An isoleucine on a helix of the putative protein adenylyltransferase MJ0435 marks the site examined here, where it forms a hydrophobic patch with a proline and nearby leucines, bordered by charged side chains. The binder is a 115-residue nanobody. All structures, and all verdicts on whether a mutation helps, harms or leaves binding alone, are computed rather than measured.

Target: MNINEIKRKIIPILLKHGVKRASIFGSYARNEQKETSDIDILVEFGEGKSLLDLVRLKYELEEVLGKEVDVLTYNSIHPLLKDRILNEAVDVL

Starting nanobody: QLQLVESGGGLVQAGGSMRLSCAASRNVDNYVMGWHRQAPGKQRELVAKIYEGFSLYADSVKGRFTISRDNTKNTVYLQMNSLKVEDTAVYYCAARDSGRGIDYWGQGTQVTVSS

Predicted starting complex, target first:
């Protein structure tokens, strides 16, 4: 599954869950993924969202993609990783 | 290069309705389309996004505004009902090419809601 195919599959789910902005980072963004690679996604929720909402989003993305998905918020990026992640990120939403 | 042209703005009384249109210069089926607005002295904010049949709205407009699209005309609409003075802004059409991550913006159309 290539990155463009992933984008098309996840956009409807992201909108359903109230995600205002999203990017793919990690190995899929660098085109270095293996079949066993997790899909790393940055999201920005609308107001009133919680950690439970993040878990619900992760679960539904994994169901649709058939792969492990790691979901991170822009506000939770570790400061030491921020420049690397944001520089490699591929915008989705 | 994709070009976006907004139309339909103008002056309207509070409580009224208005429909904005955004014409795209080519097919936008695979784009995430949206509306943003910028009120005087404020930052540009998201109003609505649409991709296929799925849409998202800012909390401030939910239930009053409806985003829709007609892919045969390469046009995106924003139906604005129950307008408030706070909705006064320049409204911009935006498109994101999901494959390339490039944003395209229209020139904006002014919406003024009078009390």
């Amino acid at each position: 599954m290539n990155i463009n195919e992933i984008k098309r599959k996840i956009i409807p789910i992201l909108l359903k869950h109230g995600v205002k902005r999203a990017s793919i980072f990690g190995s899929y963004a660098r085109n270095e993924q293996k079949e066993t690679s997790d899909i790393d996604i940055l999201v920005e929720f609308g107001e009133g969202k919680s950690l439970l909402d993040l878990v619900r989003l992760k679960y539904e993305l994994e169901e649709v993609l058939g792969k492990e998905v790691d979901v991170l918020t822009y506000n939770s990026i570790h400061p030491l990783l921020k420049d690397r992640i944001l520089n490699e990120a591929v915008d989705v939403l | 290069q994709l070009q976006l042209v907004e139309s339909g703005g103008g002056l309207v009384q509070a409580g009224g309705s208005m429909r904005l249109s955004c014409a795209a210069s080519r097919n936008v089926d695979n784009y995430v389309m949206g509306w943003h607005r910028q009120a005087p002295g404020k930052q540009r904010e998201l109003v609505a996004k649409i991709y296929e049949g799925f849409s998202l709205y800012a909390d401030s407009v939910k239930g009053r505004f409806t985003i829709s699209r007609d892919n045969t005309k390469n046009t995106v609409y924003l139906q604005m009902n129950s307008l408030k003075v706070e909705d006064t802004a320049v409204y911009y059409c935006a498109a994101r090419d999901s494959g390339r991550g490039i944003d395209y913006w229209g020139q904006g159309t002014q919406v003024t809601v009078s009390s």

Numbering runs sequentially along each chain and follows no antibody scheme. Each mutant is made from, and compared with, the best design so far, and all mutations are in the binder.

Phe54Trp, in CDR2, ranks lower than the start. Phenylalanine rests against Pro12 and Leu15 of the target helix, whereas the tryptophan mutant cannot be placed reliably. The larger ring may fit this surface poorly.

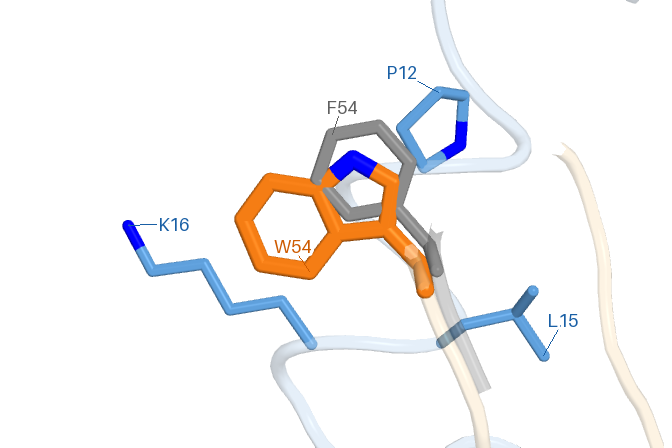
Phe54Trp beside target Pro12, Leu15 and Lys16, with the old side chain gray, the new one orange and target residues blue. Each close-up shows one of several predicted models, with close polar atoms joined by dashes; only those that persist from model to model count as bonds in the text.

Leu56Arg, also in CDR2, ranks lower. Leucine lies against target Gly18 and Lys20, and with arginine no dependable binding mode emerges. A positive charge next to that lysine is a plausible cause.

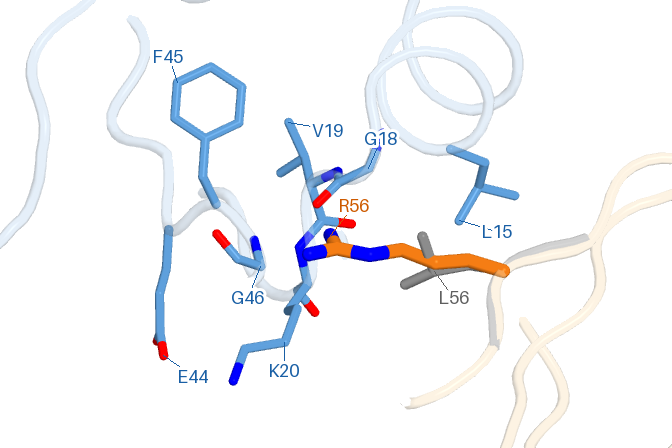
Leu56Arg, overlaid on the earlier design's pose, near target Leu15, Gly18, Val19 and Lys20.

Ser98Val, in CDR3, ranks higher and is carried forward. Serine hydrogen-bonds through its backbone to target Lys7, while valine makes packing contacts with Lys7 and Ile11. Its small, branched side chain probably suits the isoleucine and the lysine's hydrocarbon stem.

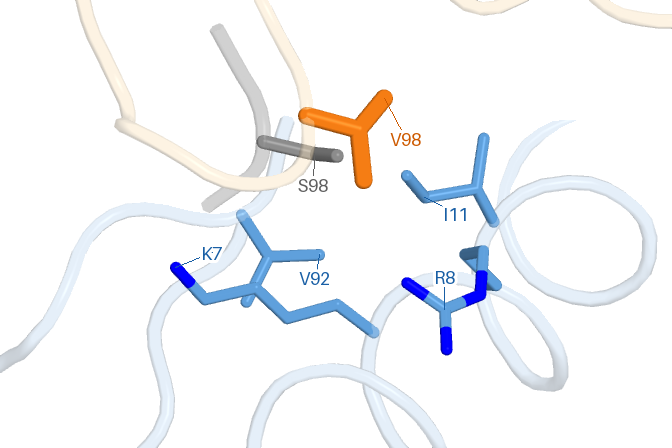
Ser98Val with target Lys7, Arg8, Ile11 and Val92.

The CDR2 mutant Tyr51Trp ranks lower. Both rings sit against target Ile11 and Pro12, so the contacts alone do not explain the drop.

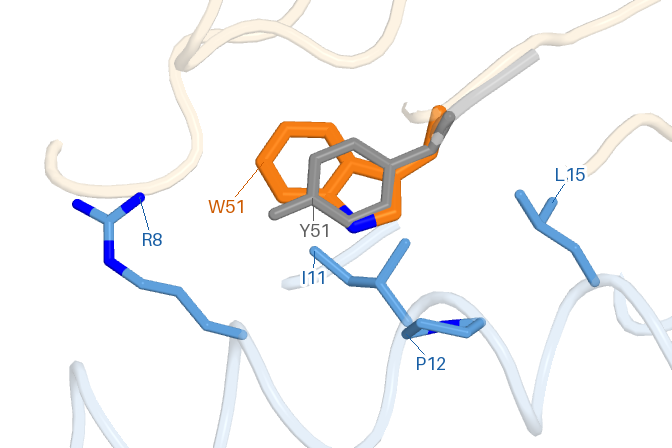
Tyr51Trp with target Arg8, Ile11, Pro12 and Leu15.

Leu56Ile leaves the rank about unchanged, and leucine stays. In the best design so far, leucine spans target Leu15, Gly18, Val19 and Lys20. Isoleucine keeps all but Val19, and binder Phe54 now reaches target Lys16, suggesting that either aliphatic shape serves.

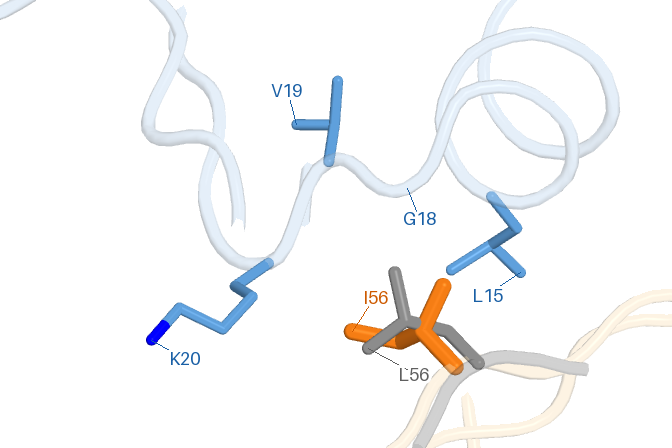
Leu56Ile beside target Leu15, Gly18, Val19 and Lys20.

With Lys49Tyr, in CDR2, the design ranks far lower. Lysine donates a hydrogen bond to the backbone of target Lys20 and touches target Leu93, but the mutant has no convincing docked position. A rigid ring probably cannot reproduce the flexible amine's reach.

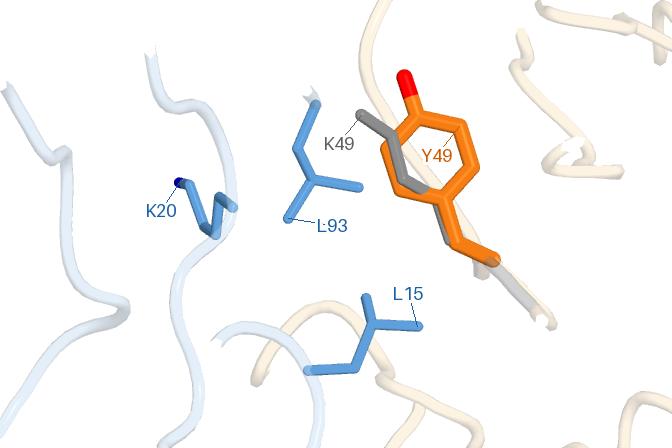
Lys49Tyr, superimposed on the earlier design's pose, near target Leu15, Lys20 and Leu93.

Val98Asp ranks lower. Aspartate makes a backbone hydrogen bond to target Lys7, as serine did, but gives up valine's packing against Lys7 and Ile11. Nonpolar contact appears to matter more here than a complementary charge.

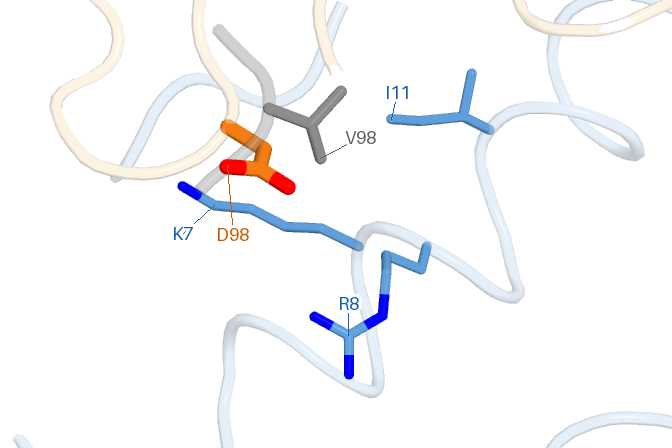
Val98Asp with target Lys7, Arg8 and Ile11.

Leu56Arg, now made alongside Val98, ranks far lower. Leucine's contact with target Leu15 and the stretch from Gly18 to Lys20 gives way to an uncertain placement. Since isoleucine is tolerated, arginine's charge or length is the likely problem.

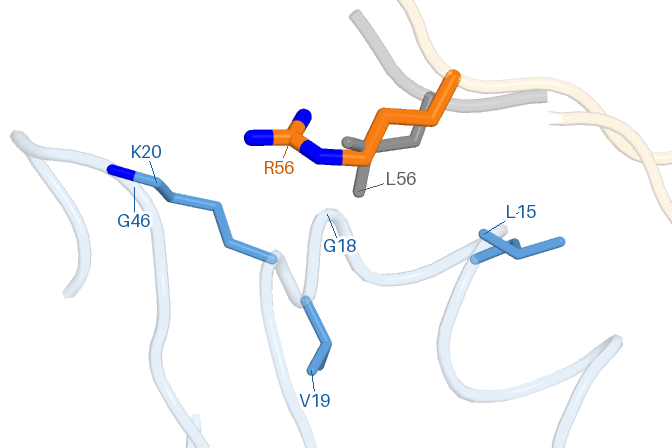
Leu56Arg near target Leu15, Gly18, Val19, Lys20 and Gly46.

Tyr51Arg also ranks far lower. Tyrosine covers target Ile11 and Pro12, while arginine yields no trustworthy complex. A flexible cation is presumably a poor cover for this nonpolar part of a basic helix.

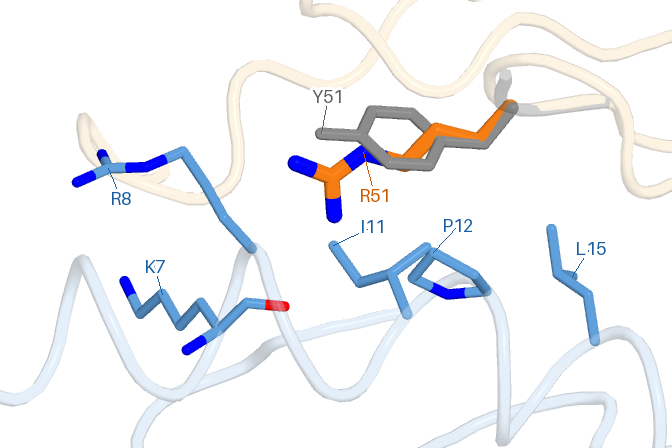
Tyr51Arg, overlaid on the earlier design's pose, near target Lys7, Arg8, Ile11 and Pro12.

The CDR3 mutation Arg100Leu ranks higher and joins Val98 in the best design so far. Neither residue touches the target consistently, so contacts do not account for the gain. Removing a positive charge may ease longer-range repulsion from the basic helix.

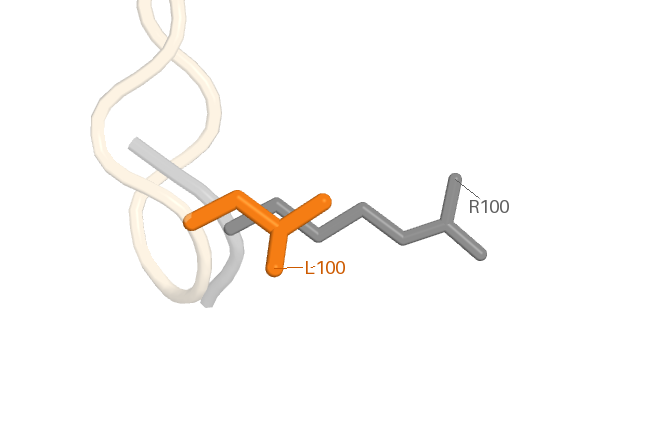
Arg100Leu, with no target residue close enough to be drawn.

Val98Trp ranks far lower. Tryptophan retains valine's contacts with target Lys7 and Ile11 and extends to Asn4 and Arg8, but binder Gly99 loses its backbone hydrogen bond to target Lys7. The bulky ring may displace the loop, at a cost that extra contact cannot repay.

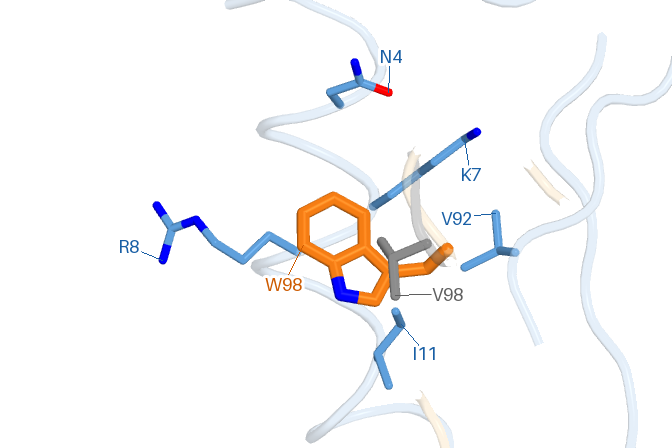
Val98Trp among target Asn4, Lys7, Arg8, Ile11 and Val92.

A much lower rank follows Tyr51Asn. The ring that lay over target Ile11 and Pro12 is gone, and the binder's position becomes uncertain. Asparagine is probably too short and polar to replace it.

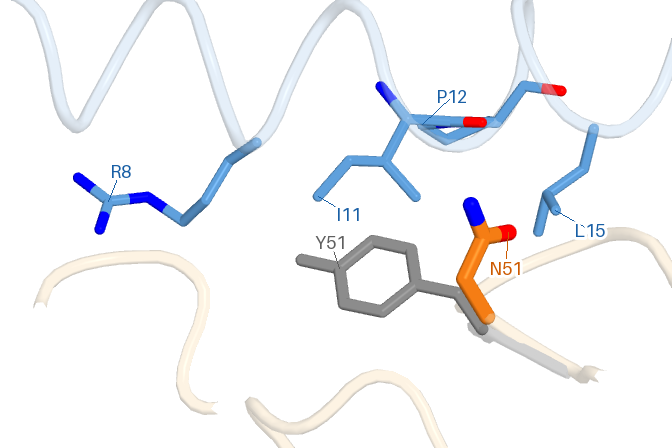
Tyr51Asn, superimposed on the earlier design's pose, near target Arg8, Ile11, Pro12 and Leu15.

Lys49Tyr, repeated with Leu100 present, ranks far lower. Tyrosine settles against target Leu15 and Leu93, but the hydrogen bond to the target's Lys20 backbone disappears, as does the salt bridge from binder Arg96 to target Asp91. The added packing seems a poor exchange for these polar links.

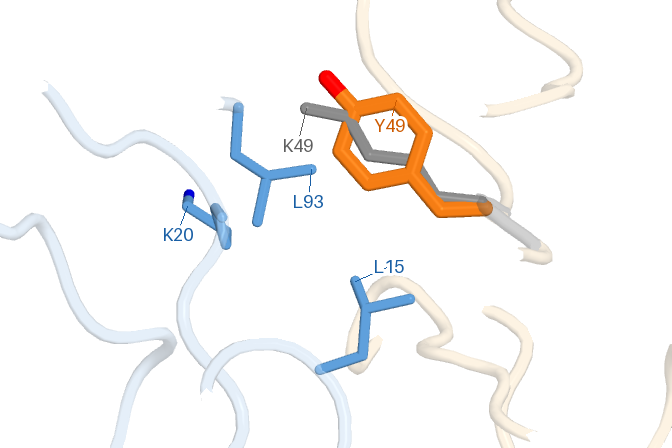
Lys49Tyr with target Leu15, Lys20 and Leu93.

Tyr51Phe ranks about level and is not kept. Phenylalanine preserves the contacts with target Ile11 and Pro12 and also touches Arg8. In this background, the ring appears to matter more than its hydroxyl.

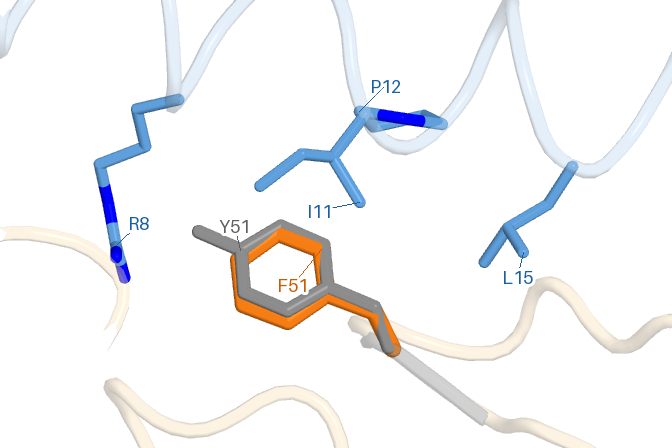
Tyr51Phe beside target Arg8, Ile11, Pro12 and Leu15.

Asn30Asp, in CDR1, ranks far higher and is carried forward. Asparagine has no lasting contact with the target, whereas aspartate lies against target Arg8 and forms a salt bridge with it. The two side chains are nearly the same size, which points to charge as the source of the gain.

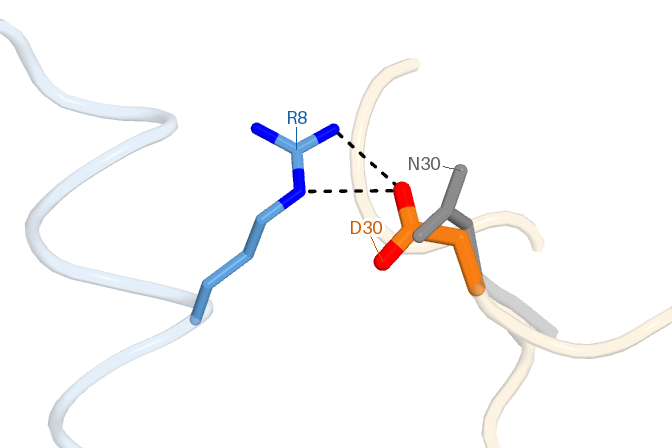
Asn30Asp beside target Arg8.

Gly99Ala, in CDR3, makes little difference to the rank, so glycine remains. Glycine only grazes target Asn4, Lys7 and Arg8, and alanine forms a backbone hydrogen bond to Lys7. There seems to be room for a methyl group, but no clear benefit.

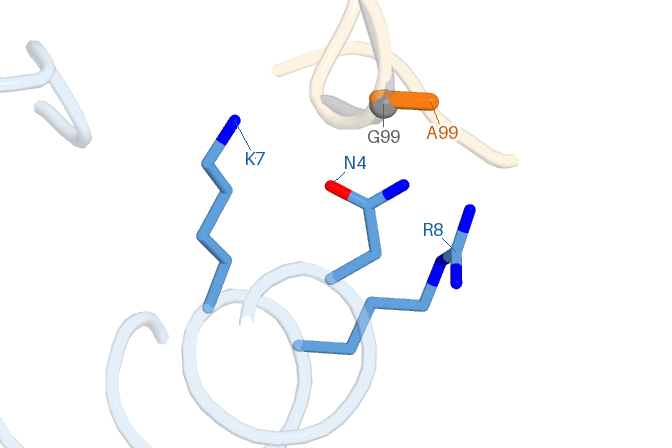
Gly99Ala with target Asn4, Lys7 and Arg8.

With Asp30 in place, Tyr51Phe ranks lower. Either ring contacts target Ile11 and Pro12, but in the mutant binder Glu52 gains a salt bridge to target Arg8 while binder Asp30 loses its packing against that arginine. Removing the hydroxyl may disturb the arrangement around Arg8, so a mutation that is neutral in one background can carry a cost in another.

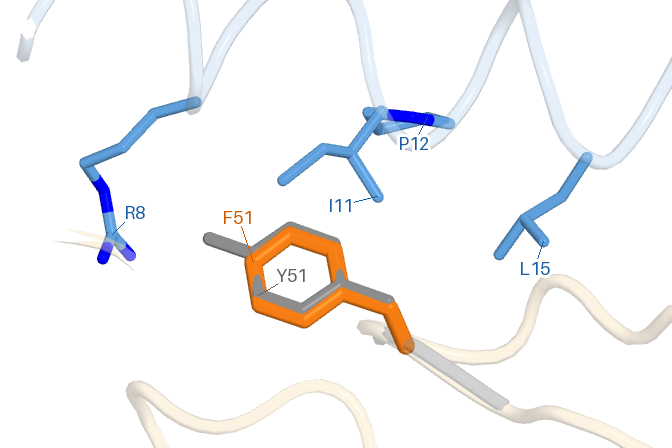
Tyr51Phe with target Arg8, Ile11, Pro12 and Leu15.

The Gly99Tyr mutant ranks lower. Where glycine merely brushed the helix, tyrosine meets target Asn4 and hydrogen-bonds to Arg8 and, through its backbone, to Lys7. However, binder Val98 loses its hydrogen bond and packing with target Lys7, and binder Asp30 its packing with target Arg8. The large ring apparently makes its contacts at their expense.

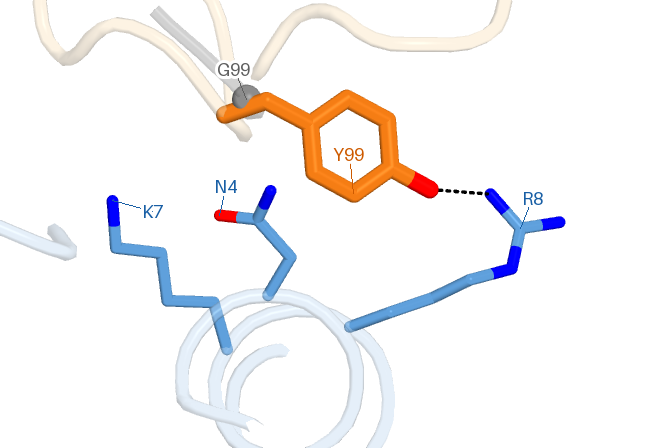
Gly99Tyr among target Asn4, Lys7 and Arg8.

Arg96Lys, in CDR3, ranks about the same, and arginine is retained. Both form a salt bridge with target Asp91, although packing shifts from that residue to target Val92 and Leu93. The shared positive charge is probably what counts.

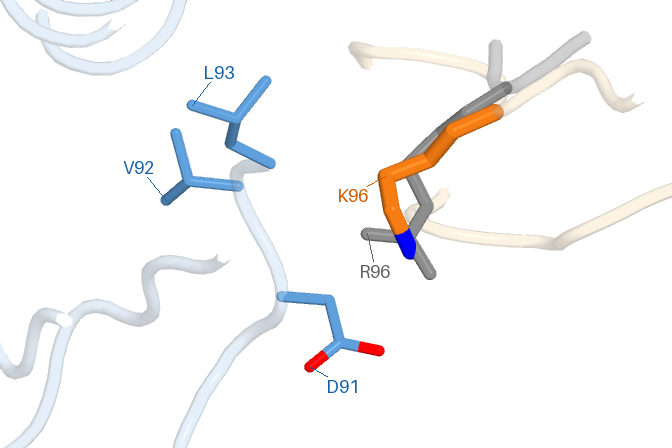
Arg96Lys beside target Asp91, Val92 and Leu93.

The best design overall carries Asn30Asp, Ser98Val and Arg100Leu. It ranks far higher than the start, and its interface is predicted with confidence.

Final nanobody: QLQLVESGGGLVQAGGSMRLSCAASRNVDDYVMGWHRQAPGKQRELVAKIYEGFSLYADSVKGRFTISRDNTKNTVYLQMNSLKVEDTAVYYCAARDVGLGIDYWGQGTQVTVSS

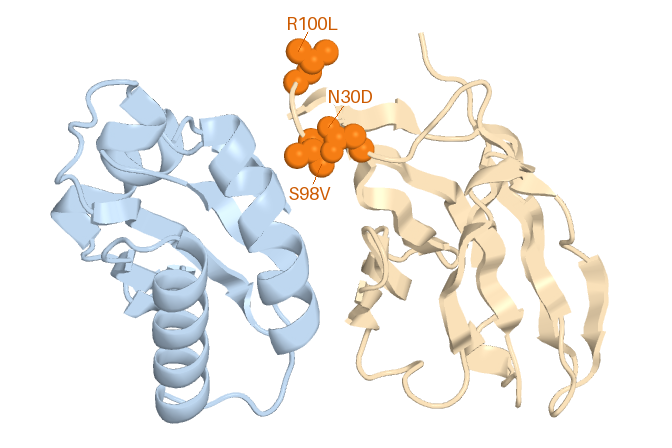
The whole final complex, with the target pale blue, the binder pale orange and the side chains that differ from the start as orange spheres.

The predictions favor a binder that covers the target's hydrophobic patch with side chains of moderate size. Binder Tyr51 lies over target Ile11 and Pro12, binder Phe54 over target Pro12 and Leu15, and binder Val98 against target Lys7 and Ile11. Leucine or isoleucine at binder position 56 suits the surface from target Leu15 to Lys20. Binder Val32, Leu46 and Asp59 also touch the target in the model, but their preferences are untested.

Around this patch, the favored polar partners are an aspartate at binder position 30 for target Arg8, a lysine at 49 for the backbone of target Lys20, and arginine or lysine at 96 for target Asp91. Binder position 99 is best kept small, and leucine is preferred to arginine at 100 despite making no steady contact. The predictions argue against tryptophan at 51, 54 or 98, tyrosine at 49 or 99, arginine at 51 or 56, and short polar side chains at 51 or 98.